A binder for this site on an HxlR family transcriptional regulator from Bacteroidota faced a mixed chemical problem. The surface combined nonpolar and aromatic side chains, charged helical residues, and a loop with exposed backbone groups. Covering such a surface means shielding its greasy parts while replacing the hydrogen bonds that its polar groups would otherwise make with water.

Target sequence: MKKNDEELCRRSACAISMALDAIGDKWSLLILRDLMFTDKRSYGELQSSDEKIATNILAARLQSLEANGLVRKTADPENGRRCLYYLTEKGIDLLPVVIELRQWMEKHSPLAEGCTNALKLNDKNRKEVLAAYKKKLKAAHLIK

Starting design, a 70-residue minibinder: NDEEYEKLGELLDIALMKPTDEFKIKELEDLIKEAKDLKKKFEDNDDDEDANVLKFIIEAFEEVLEELKQ

Predicted starting complex, target first:
Amino acid sequence: MKKNDEELCRRSACAISMALDAIGDKWSLLILRDLMFTDKRSYGELQSSDEKIATNILAARLQSLEANGLVRKTADPENGRRCLYYLTEKGIDLLPVVIELRQWMEKHSPLAEGCTNALKLNDKNRKEVLAAYKKKLKAAHLIK
Amino acid sequence: NDEEYEKLGELLDIALMKPTDEFKIKELEDLIKEAKDLKKKFEDNDDDEDANVLKFIIEAFEEVLEELKQ
């Protein structure tokens, strides 16, 4: 992918702002969620999310995620007419962010009471649980 | 050994992702037994880090189970 180093395509040098330029739309984090927490890899599988992402939006977001180095695609060896999508190591590093976002919303949503997950990340378990889950993601997504 | 790591990953997915209101008591009892058996296997192989992750998973499942039985 060609990068125009002579023209910076960003709103500011603030790291939070740059993160939002990469993942701050309605769909990018949901795509990453599905790659992290499901076996979905193909375009059609990713489109089947409960949020019902439109075809043109999914295509544009996958291209953007790939351009930002969060996702990679490869030809499906069993069906050469389609691609499979995987997380990169940079994409996997967003795992804690995705979990923190969910836990933040569960804490503050009026509808979140009674709809929680058994294991909550906290100061006692965060490092070990995240390390184990990242190991699982690396095995599933990274080229050996 | 690879089968044990795959089972750990499956238990992690369930613990982190499955909504607690979707568990049944029998299901949790089976998961706790599976997690305890797996934890012992990691302890027997001196894999204390993975055994500690399973300790957290077991505690989480036991808390949900206790709440469902009330």
């Amino acid at each position: 992918m060609k990068k125009n180093d002579e023209e910076l395509c960003r709103r500011s040098a603030c790291a939070i702002s740059m993160a939002l330029d990469a993942i701050g739309d309605k769909w990018s984090l949901l795509i990453l969620r599905d790659l992290m927490f499901t076996d979905k890899r193909s375009y059609g599988e990713l489109q089947s999310s409960d949020e019902k992402i439109a075809t043109n939006i999914l295509a544009a977001r996958l291209q953007s995620l790939e351009a930002n180095g969060l996702v990679r695609k490869t030809a499906d060896p069993e069906n050469g007419r389609r691609c499979l999508y995987y997380l990169t190591e940079k994409g996997i590093d967003l795992l804690p962010v995705v979990i923190e976002l969910r836990q933040w919303m569960e804490k503050h949503s009026p509808l979140a009471e009674g709809c929680t997950n058994a294991l909550k990340l906290n100061d006692k378990n965060r490092k070990e649980v995240l390390a184990a889950y990242k190991k699982k993601l690396k095995a599933a997504h990274l080229i050996k | 050994n690879d089968e044990e790591y795959e089972k750990l990953g499956e238990l992690l997915d369930i613990a982190l992702m499955k909504p607690t209101d979707e568990f049944k008591i029998k299901e949790l009892e089976d998961l706790i037994k599976e997690a305890k058996d797996l934890k012992k296997k990691f302890e027997d192989n001196d894999d204390d880090e993975d055994a500690n992750v399973l300790k957290f998973i077991i505690e989480a499942f036991e808390e949900v189970l206790e709440e469902l039985k009330q």

All structures and binding outcomes here were predicted by computation, and none was measured.

In the starting model, the binder's helix 1 met target F37, L119, V129, A132, Y133 and K136. The end of that helix and the following loop hydrogen-bonded to the target loop from T116 to L119. Binder helix 3 lay against a patch that included target A118, N125 and E128. Each trial made one or more swaps in the parent, the best design up to that point, and was compared with it.

## Trial 1: position 12

L12->F came out far behind the parent in the prediction. In helix 1, L12 had rested against target A132 and Y133, whereas the variant could not be placed reliably on the target. The larger, rigid ring probably did not fit the space that leucine occupied.

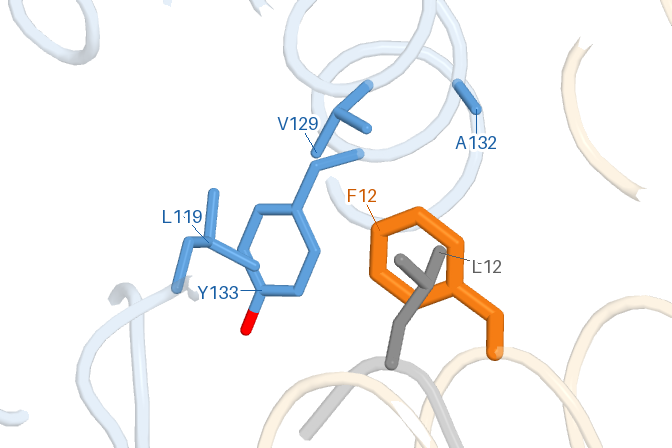
L12->F near target L119, V129, A132 and Y133, with the old side chain gray, the new one orange and the target's residues blue. Dashes in these pictures mark polar contacts in a single prediction; the text goes by what most predictions agree on, which may be fewer bonds.

## Trial 2: position 57

With I57->R, predicted affinity fell sharply. I57, in helix 3, had only grazed target L119, yet no dependable binding arrangement emerged with arginine. A long, charged side chain may have disturbed the binder's own packing or suited the nearby nonpolar surface poorly.

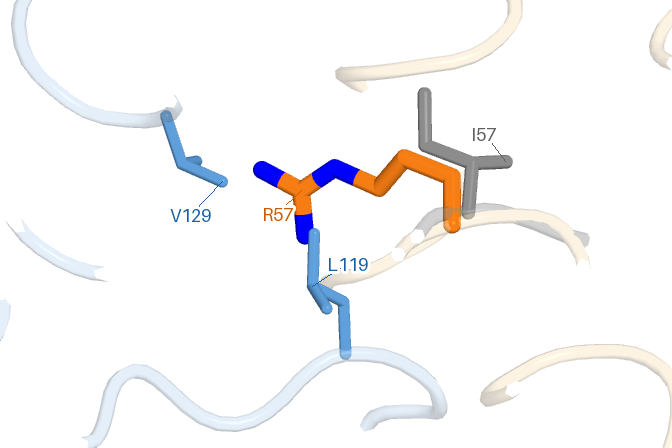
I57->R overlaid on the parent's pose, with target L119 and V129.

## Trial 3: position 14

I14->L came out ahead in the prediction and became the parent. Neither residue made lasting contact with the target from this helix 1 position, and the backbones of binder M17 and K18 lost their hydrogen bonds to target N117. The contacts therefore did not explain the gain.

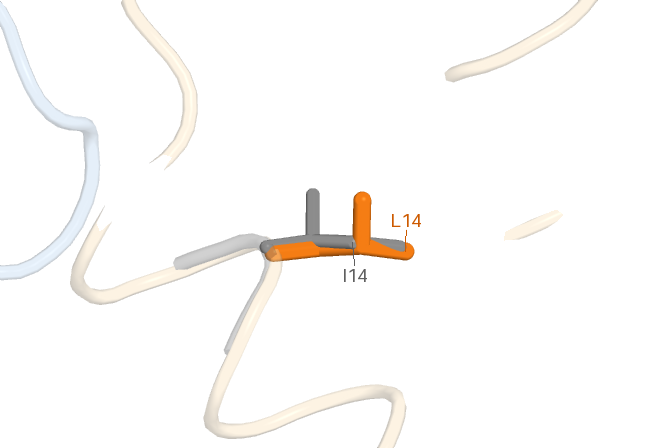
I14->L, with no target residue close enough to be drawn.

## Trial 4: position 56

F56->Y left predicted affinity about level, and the parent was kept. The helix 3 ring still lay against target N125, while tyrosine added hydrogen bonds to target E128 and the backbone of target K124. These may only have repaid the cost of taking the hydroxyl out of water.

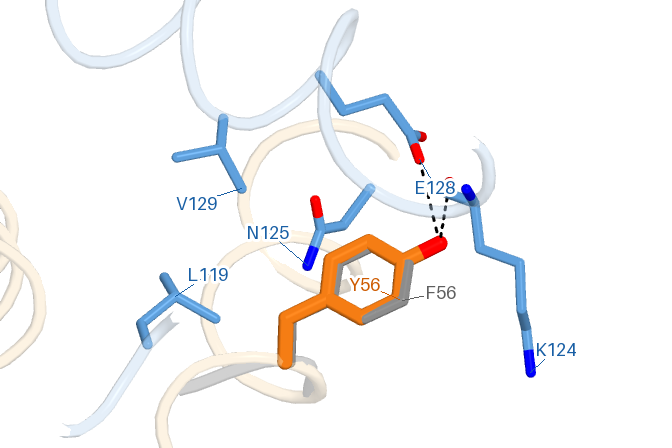
F56->Y with target L119, K124, N125, E128 and V129.

## Trial 5: positions 9, 15, 18 and 53

G9->A/A15->Q/K18->V/V53->I fell far behind in the prediction, with no reliable model of the complex. Binder A15 had bonded through its backbone to target A118 and L119, and binder V53 had pressed against target E128 and A132. G9 and K18 had made only glancing contact. Crowding at position 15 or 53 was plausible, but no swap was isolated.

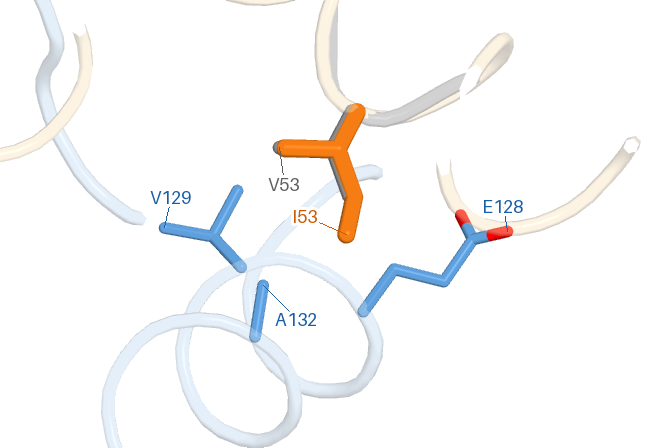
V53->I overlaid on the parent's pose, with target E128, V129 and A132.

## Trial 6: position 13

After D13->Q, predicted affinity rose, and the swap was carried forward. In helix 1, D13 had formed a salt bridge with target K136 and had touched and hydrogen-bonded to target Y133. Glutamine gave up the charge pair but lay against target F37, Y133 and K136, hydrogen-bonding to Y133, K136 and the F37 backbone. Its extra length and its amide, which both donates and accepts hydrogen bonds, probably suited this partly aromatic patch better than a carboxylate.

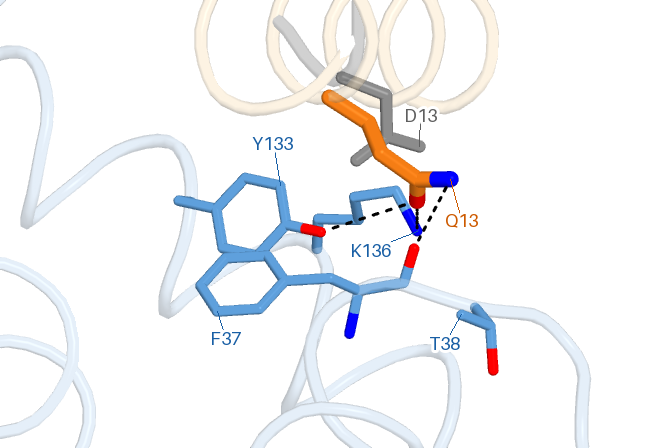
D13->Q with target F37, T38, Y133 and K136.

## Trial 7: position 61

F61->S caused a large fall in predicted affinity. The helix 3 ring had covered target A118, whereas serine merely brushed target L119. The binder shifted, its A15 lost the backbone pairing with target A118 and L119, and its Y5 lost a contact that the parent made with target K135. The ring's bulk seemed to help seat the binder against the loop.

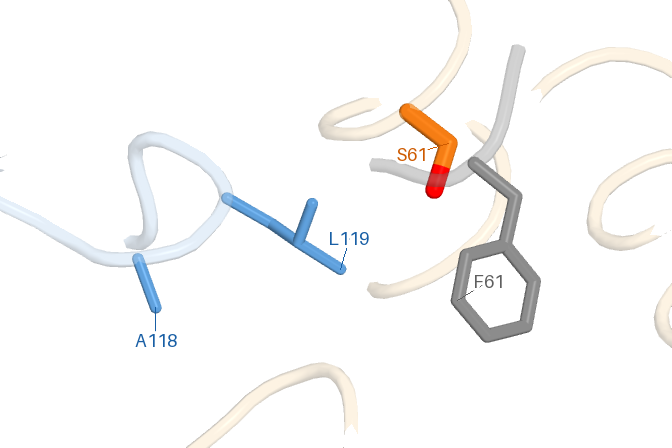
F61->S beside target A118 and L119.

## Trial 8: position 16

L16->E finished far behind in the prediction and yielded no trustworthy placement. Near the end of helix 1, L16 had nestled among target L119, V129 and Y133, with its backbone bonded to target R102 and N117. Burying a carboxylate among those largely nonpolar side chains would be expected to be costly.

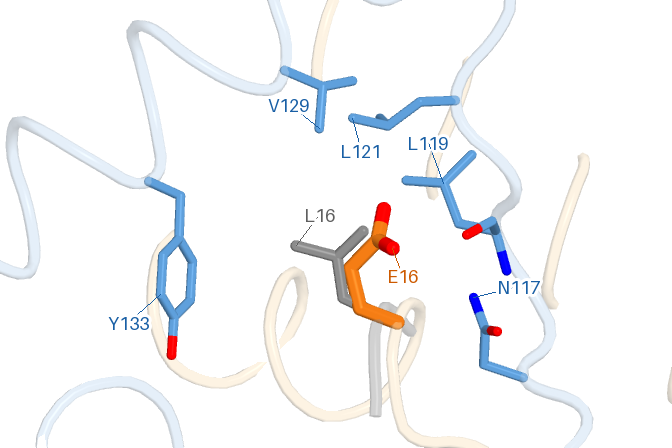
L16->E overlaid on the parent's pose, with target N117, L119, L121, V129 and Y133.

## Trial 9: positions 13, 15, 21 and 60

With Q13->K/A15->T/D21->N/A60->V, predicted affinity fell steeply, and the binder moved on the target. K13 still touched target F37 and Y133 but lacked glutamine's hydrogen bonds. T15 lost the backbone pairing with target A118 and L119, V60 lost alanine's close fit against them, and position 21 stayed marginal. Branched side chains at 15 and 60 may have pushed the binder off the loop, although the effects could not be separated.

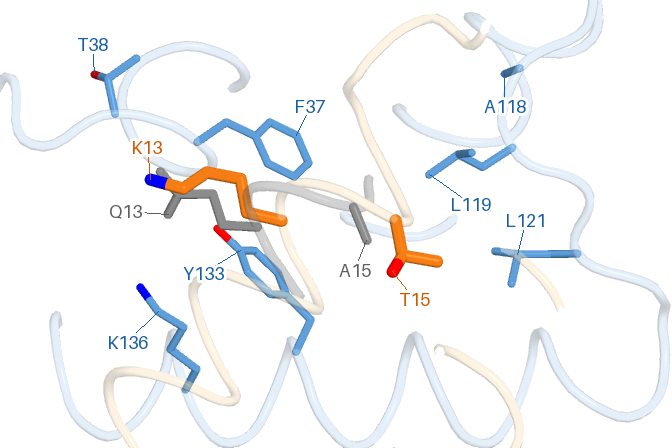
Q13->K/A15->T with target F37, A118, L119, Y133 and K136.

## Trial 10: position 20

T20->V made little difference to predicted affinity and was not adopted. Valine kept this loop residue's backbone bond to target T116 and its contact with target T116, N117 and A118. The two side chains have similar shapes, so the hydroxyl appeared dispensable.

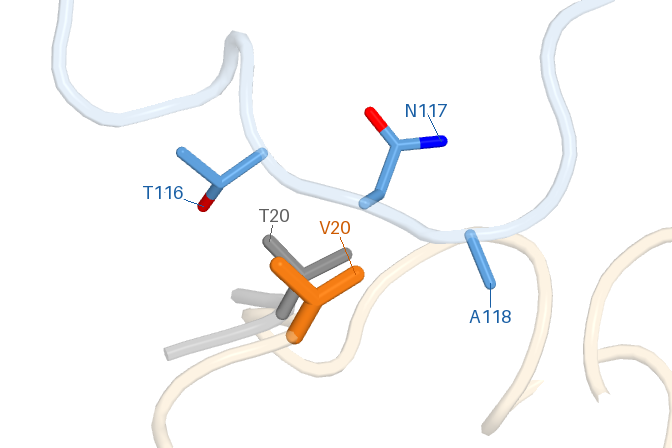
T20->V beside target T116, N117 and A118.

## Trial 11: positions 10, 15, 16 and 56

E10->I/A15->L/L16->I/F56->L came out far behind in the prediction, with the binder displaced. L15 reached target V129 but lost the backbone pairing with the loop. I16 gained target F37 while losing target L119 and the bond to N117. L56 added contact with target E128, I10 had no steady partner, and binder Q13 lost its bonds to target Y133 and K136. The new packing apparently failed to offset these losses, though no single swap could be blamed.

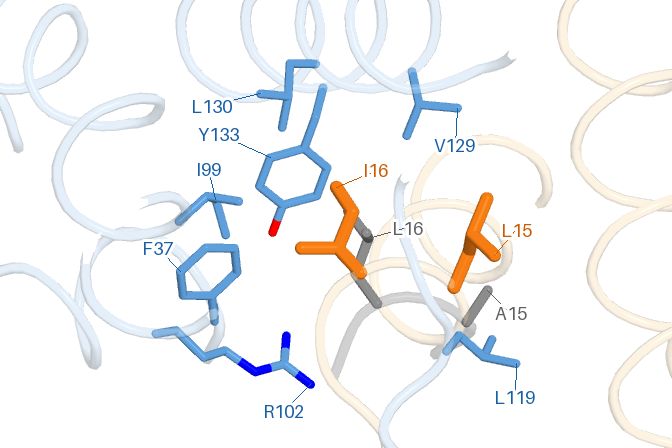
A15->L/L16->I with target F37, R102, L119, V129 and Y133.

## Trial 12: position 12

L12->F was repeated in the parent that now carried L14 and Q13, and predicted affinity again fell sharply. Leucine's fit against target A132 and Y133 gave way to an uncertain placement. The neighbouring swaps had apparently made no room for the ring.

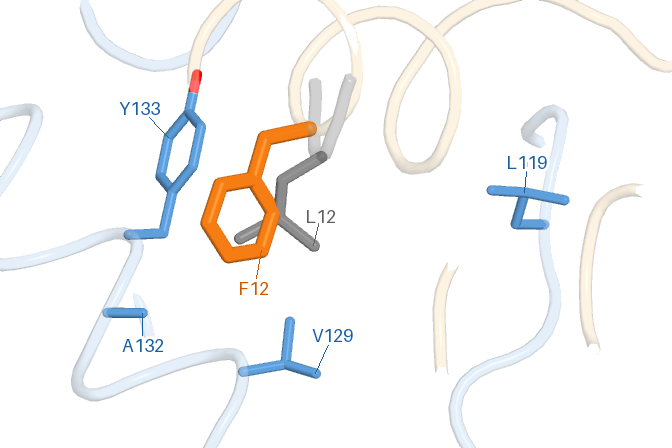
L12->F with target L119, V129, A132 and Y133.

## Trial 13: positions 12, 15, 17 and 57

L12->W/A15->F/M17->Q/I57->V ended far behind in the prediction, without a credible bound arrangement. In the parent, L12 had met target A132 and Y133, A15 had paired with the loop, M17 had touched target F37 and R102, and I57 had skimmed target L119. Aromatic bulk at 12 and 15 was a likely obstacle, but the other swaps could have contributed.

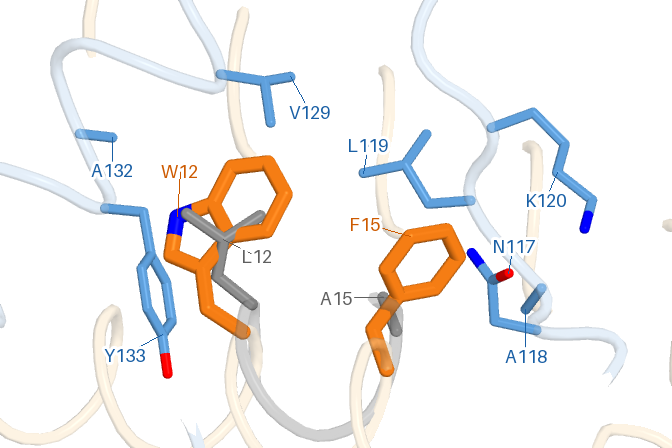
L12->W/A15->F overlaid on the parent's pose, with target A118, L119, V129, A132 and Y133.

## Trial 14: position 15

A15->M alone produced a large fall in predicted affinity. Methionine kept contact with target L119 and reached target V129, but the backbone bonds to A118 and L119 disappeared. Binder Q13 also lost its bond to target Y133 and its packing against target K136. Alanine's small size probably let the two backbones approach closely, consistent with the losses in variants carrying Q, T, L or F here.

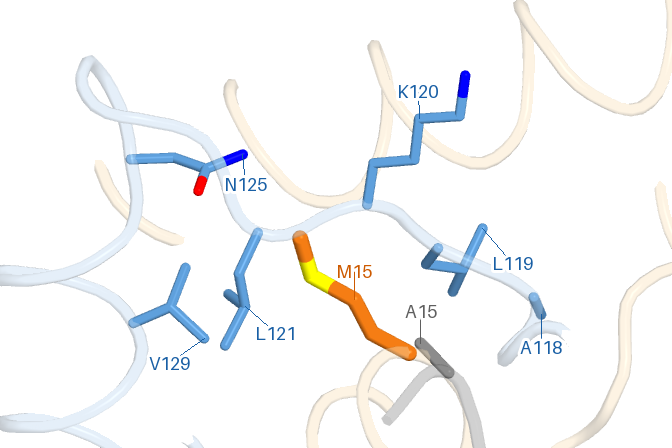
A15->M with target A118, L119, L121, N125 and V129.

## Trial 15: positions 12, 15, 19 and 20

L12->Y/A15->M/P19->A/T20->H lagged far behind in the prediction, and its position on the target was unresolved. It combined a ring in place of the leucine facing target A132 and Y133 with the methionine already unfavorable at 15. Either might have sufficed. The effects of replacing P19, which had grazed target T116, and T20, which had bonded to it, remained unknown.

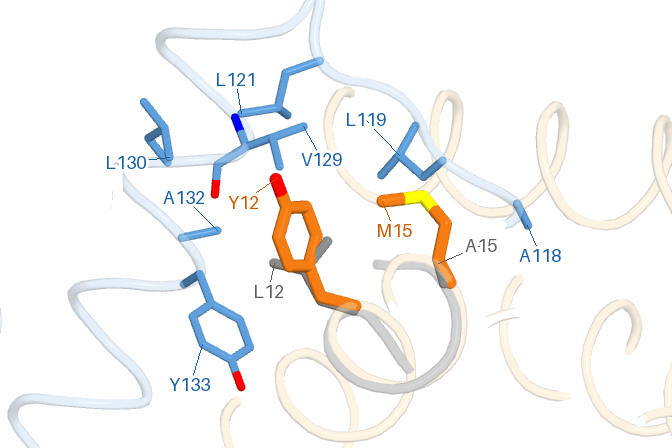
L12->Y/A15->M overlaid on the parent's pose, with target A118, L119, V129, A132 and Y133.

## Trial 16: positions 9, 17, 21 and 67

G9->Y/M17->F/D21->S/E67->K came out ahead in the prediction and became the parent. In helix 1, G9 had scarcely reached the target, whereas Y9 lay against target K135 and K136. F17 kept methionine's contact with target F37 and exchanged target R102 for R33 and T38. S21 remained marginal near target G114, and position 67 still made no lasting contact.

Binder A15 also gained a backbone bond to target N117, while binder Y5 left target K135 and Q13 lost its bond to target Y133. Aromatic rings pack well against other rings and along lysine and arginine side chains, so Y9 and F17 plausibly helped, but the gain could be assigned only to the four swaps together.

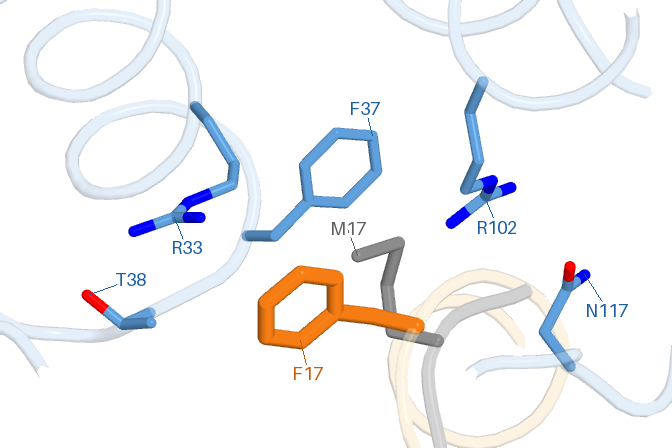
M17->F with target R33, F37, T38, R102 and N117.

## Trial 17: position 46

D46->G was about even with the parent in the prediction and was not retained. Neither residue at this loop position engaged the target steadily, in keeping with the neutral result.

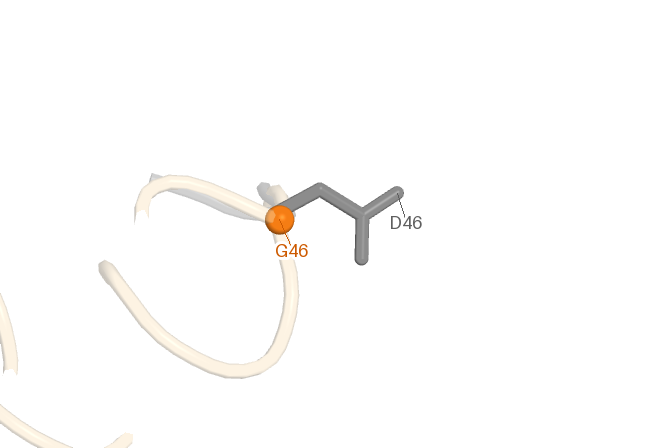
D46->G, with no target residue near enough to be shown.

## Trial 18: position 5

With Y5->F, predicted affinity was essentially unchanged, and the parent stood. In this background, neither ring made sustained contact with the target from helix 1, so removing the hydroxyl probably cost the interface nothing.

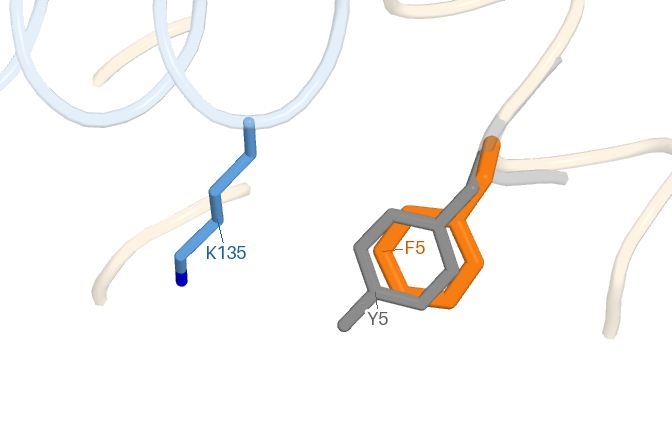
Y5->F with target K135.

## The final design and the needs of the site

The best design came from trial 16 and carried G9->Y/D13->Q/I14->L/M17->F/D21->S/E67->K. It came out far ahead of the starting design in the prediction, with a confidently modelled interface.

Final sequence: NDEEYEKLYELLQLALFKPTSEFKIKELEDLIKEAKDLKKKFEDNDDDEDANVLKFIIEAFEEVLEKLKQ

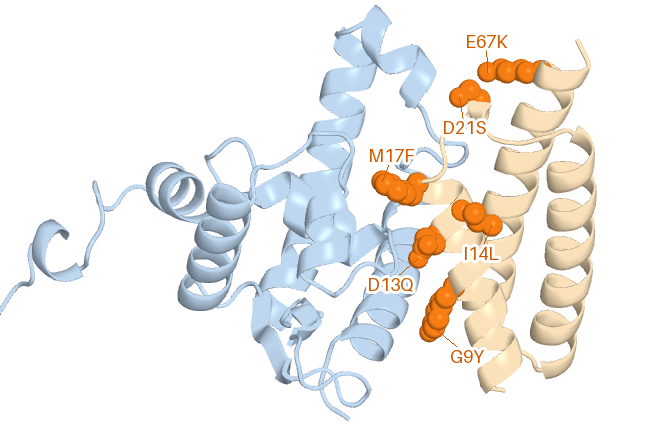
The final complex, with the target pale blue, the binder pale orange and the side chains that differ from the start as orange spheres.

The predictions favored a binder whose helix 1 fitted the target closely. This meant a small alanine at 15, allowing backbone pairing with target A118 and L119, and leucines at 12 and 16 against the patch formed by target L119, V129, A132 and Y133. At 13, a neutral glutamine reaching target F37 and K136 was preferred to aspartate. Aromatic residues at 9 and 17 extended the contact surface, though they were favored only as part of a group, and leucine at 14 helped for reasons the contacts left unclear.

The favored design also held the target loop with binder F61, flanked by A60 and V64, while N52, V53 and F56 met the target around N125, E128 and A132. Position 20 accepted threonine or valine, and position 56 phenylalanine or tyrosine. The predictions argued against an aromatic ring at 12, added bulk at 15, a carboxylate at 16, arginine at 57 and a small polar residue at 61. No variant that lost the backbone pairing between position 15 and the target loop kept its predicted affinity, whatever packing it gained.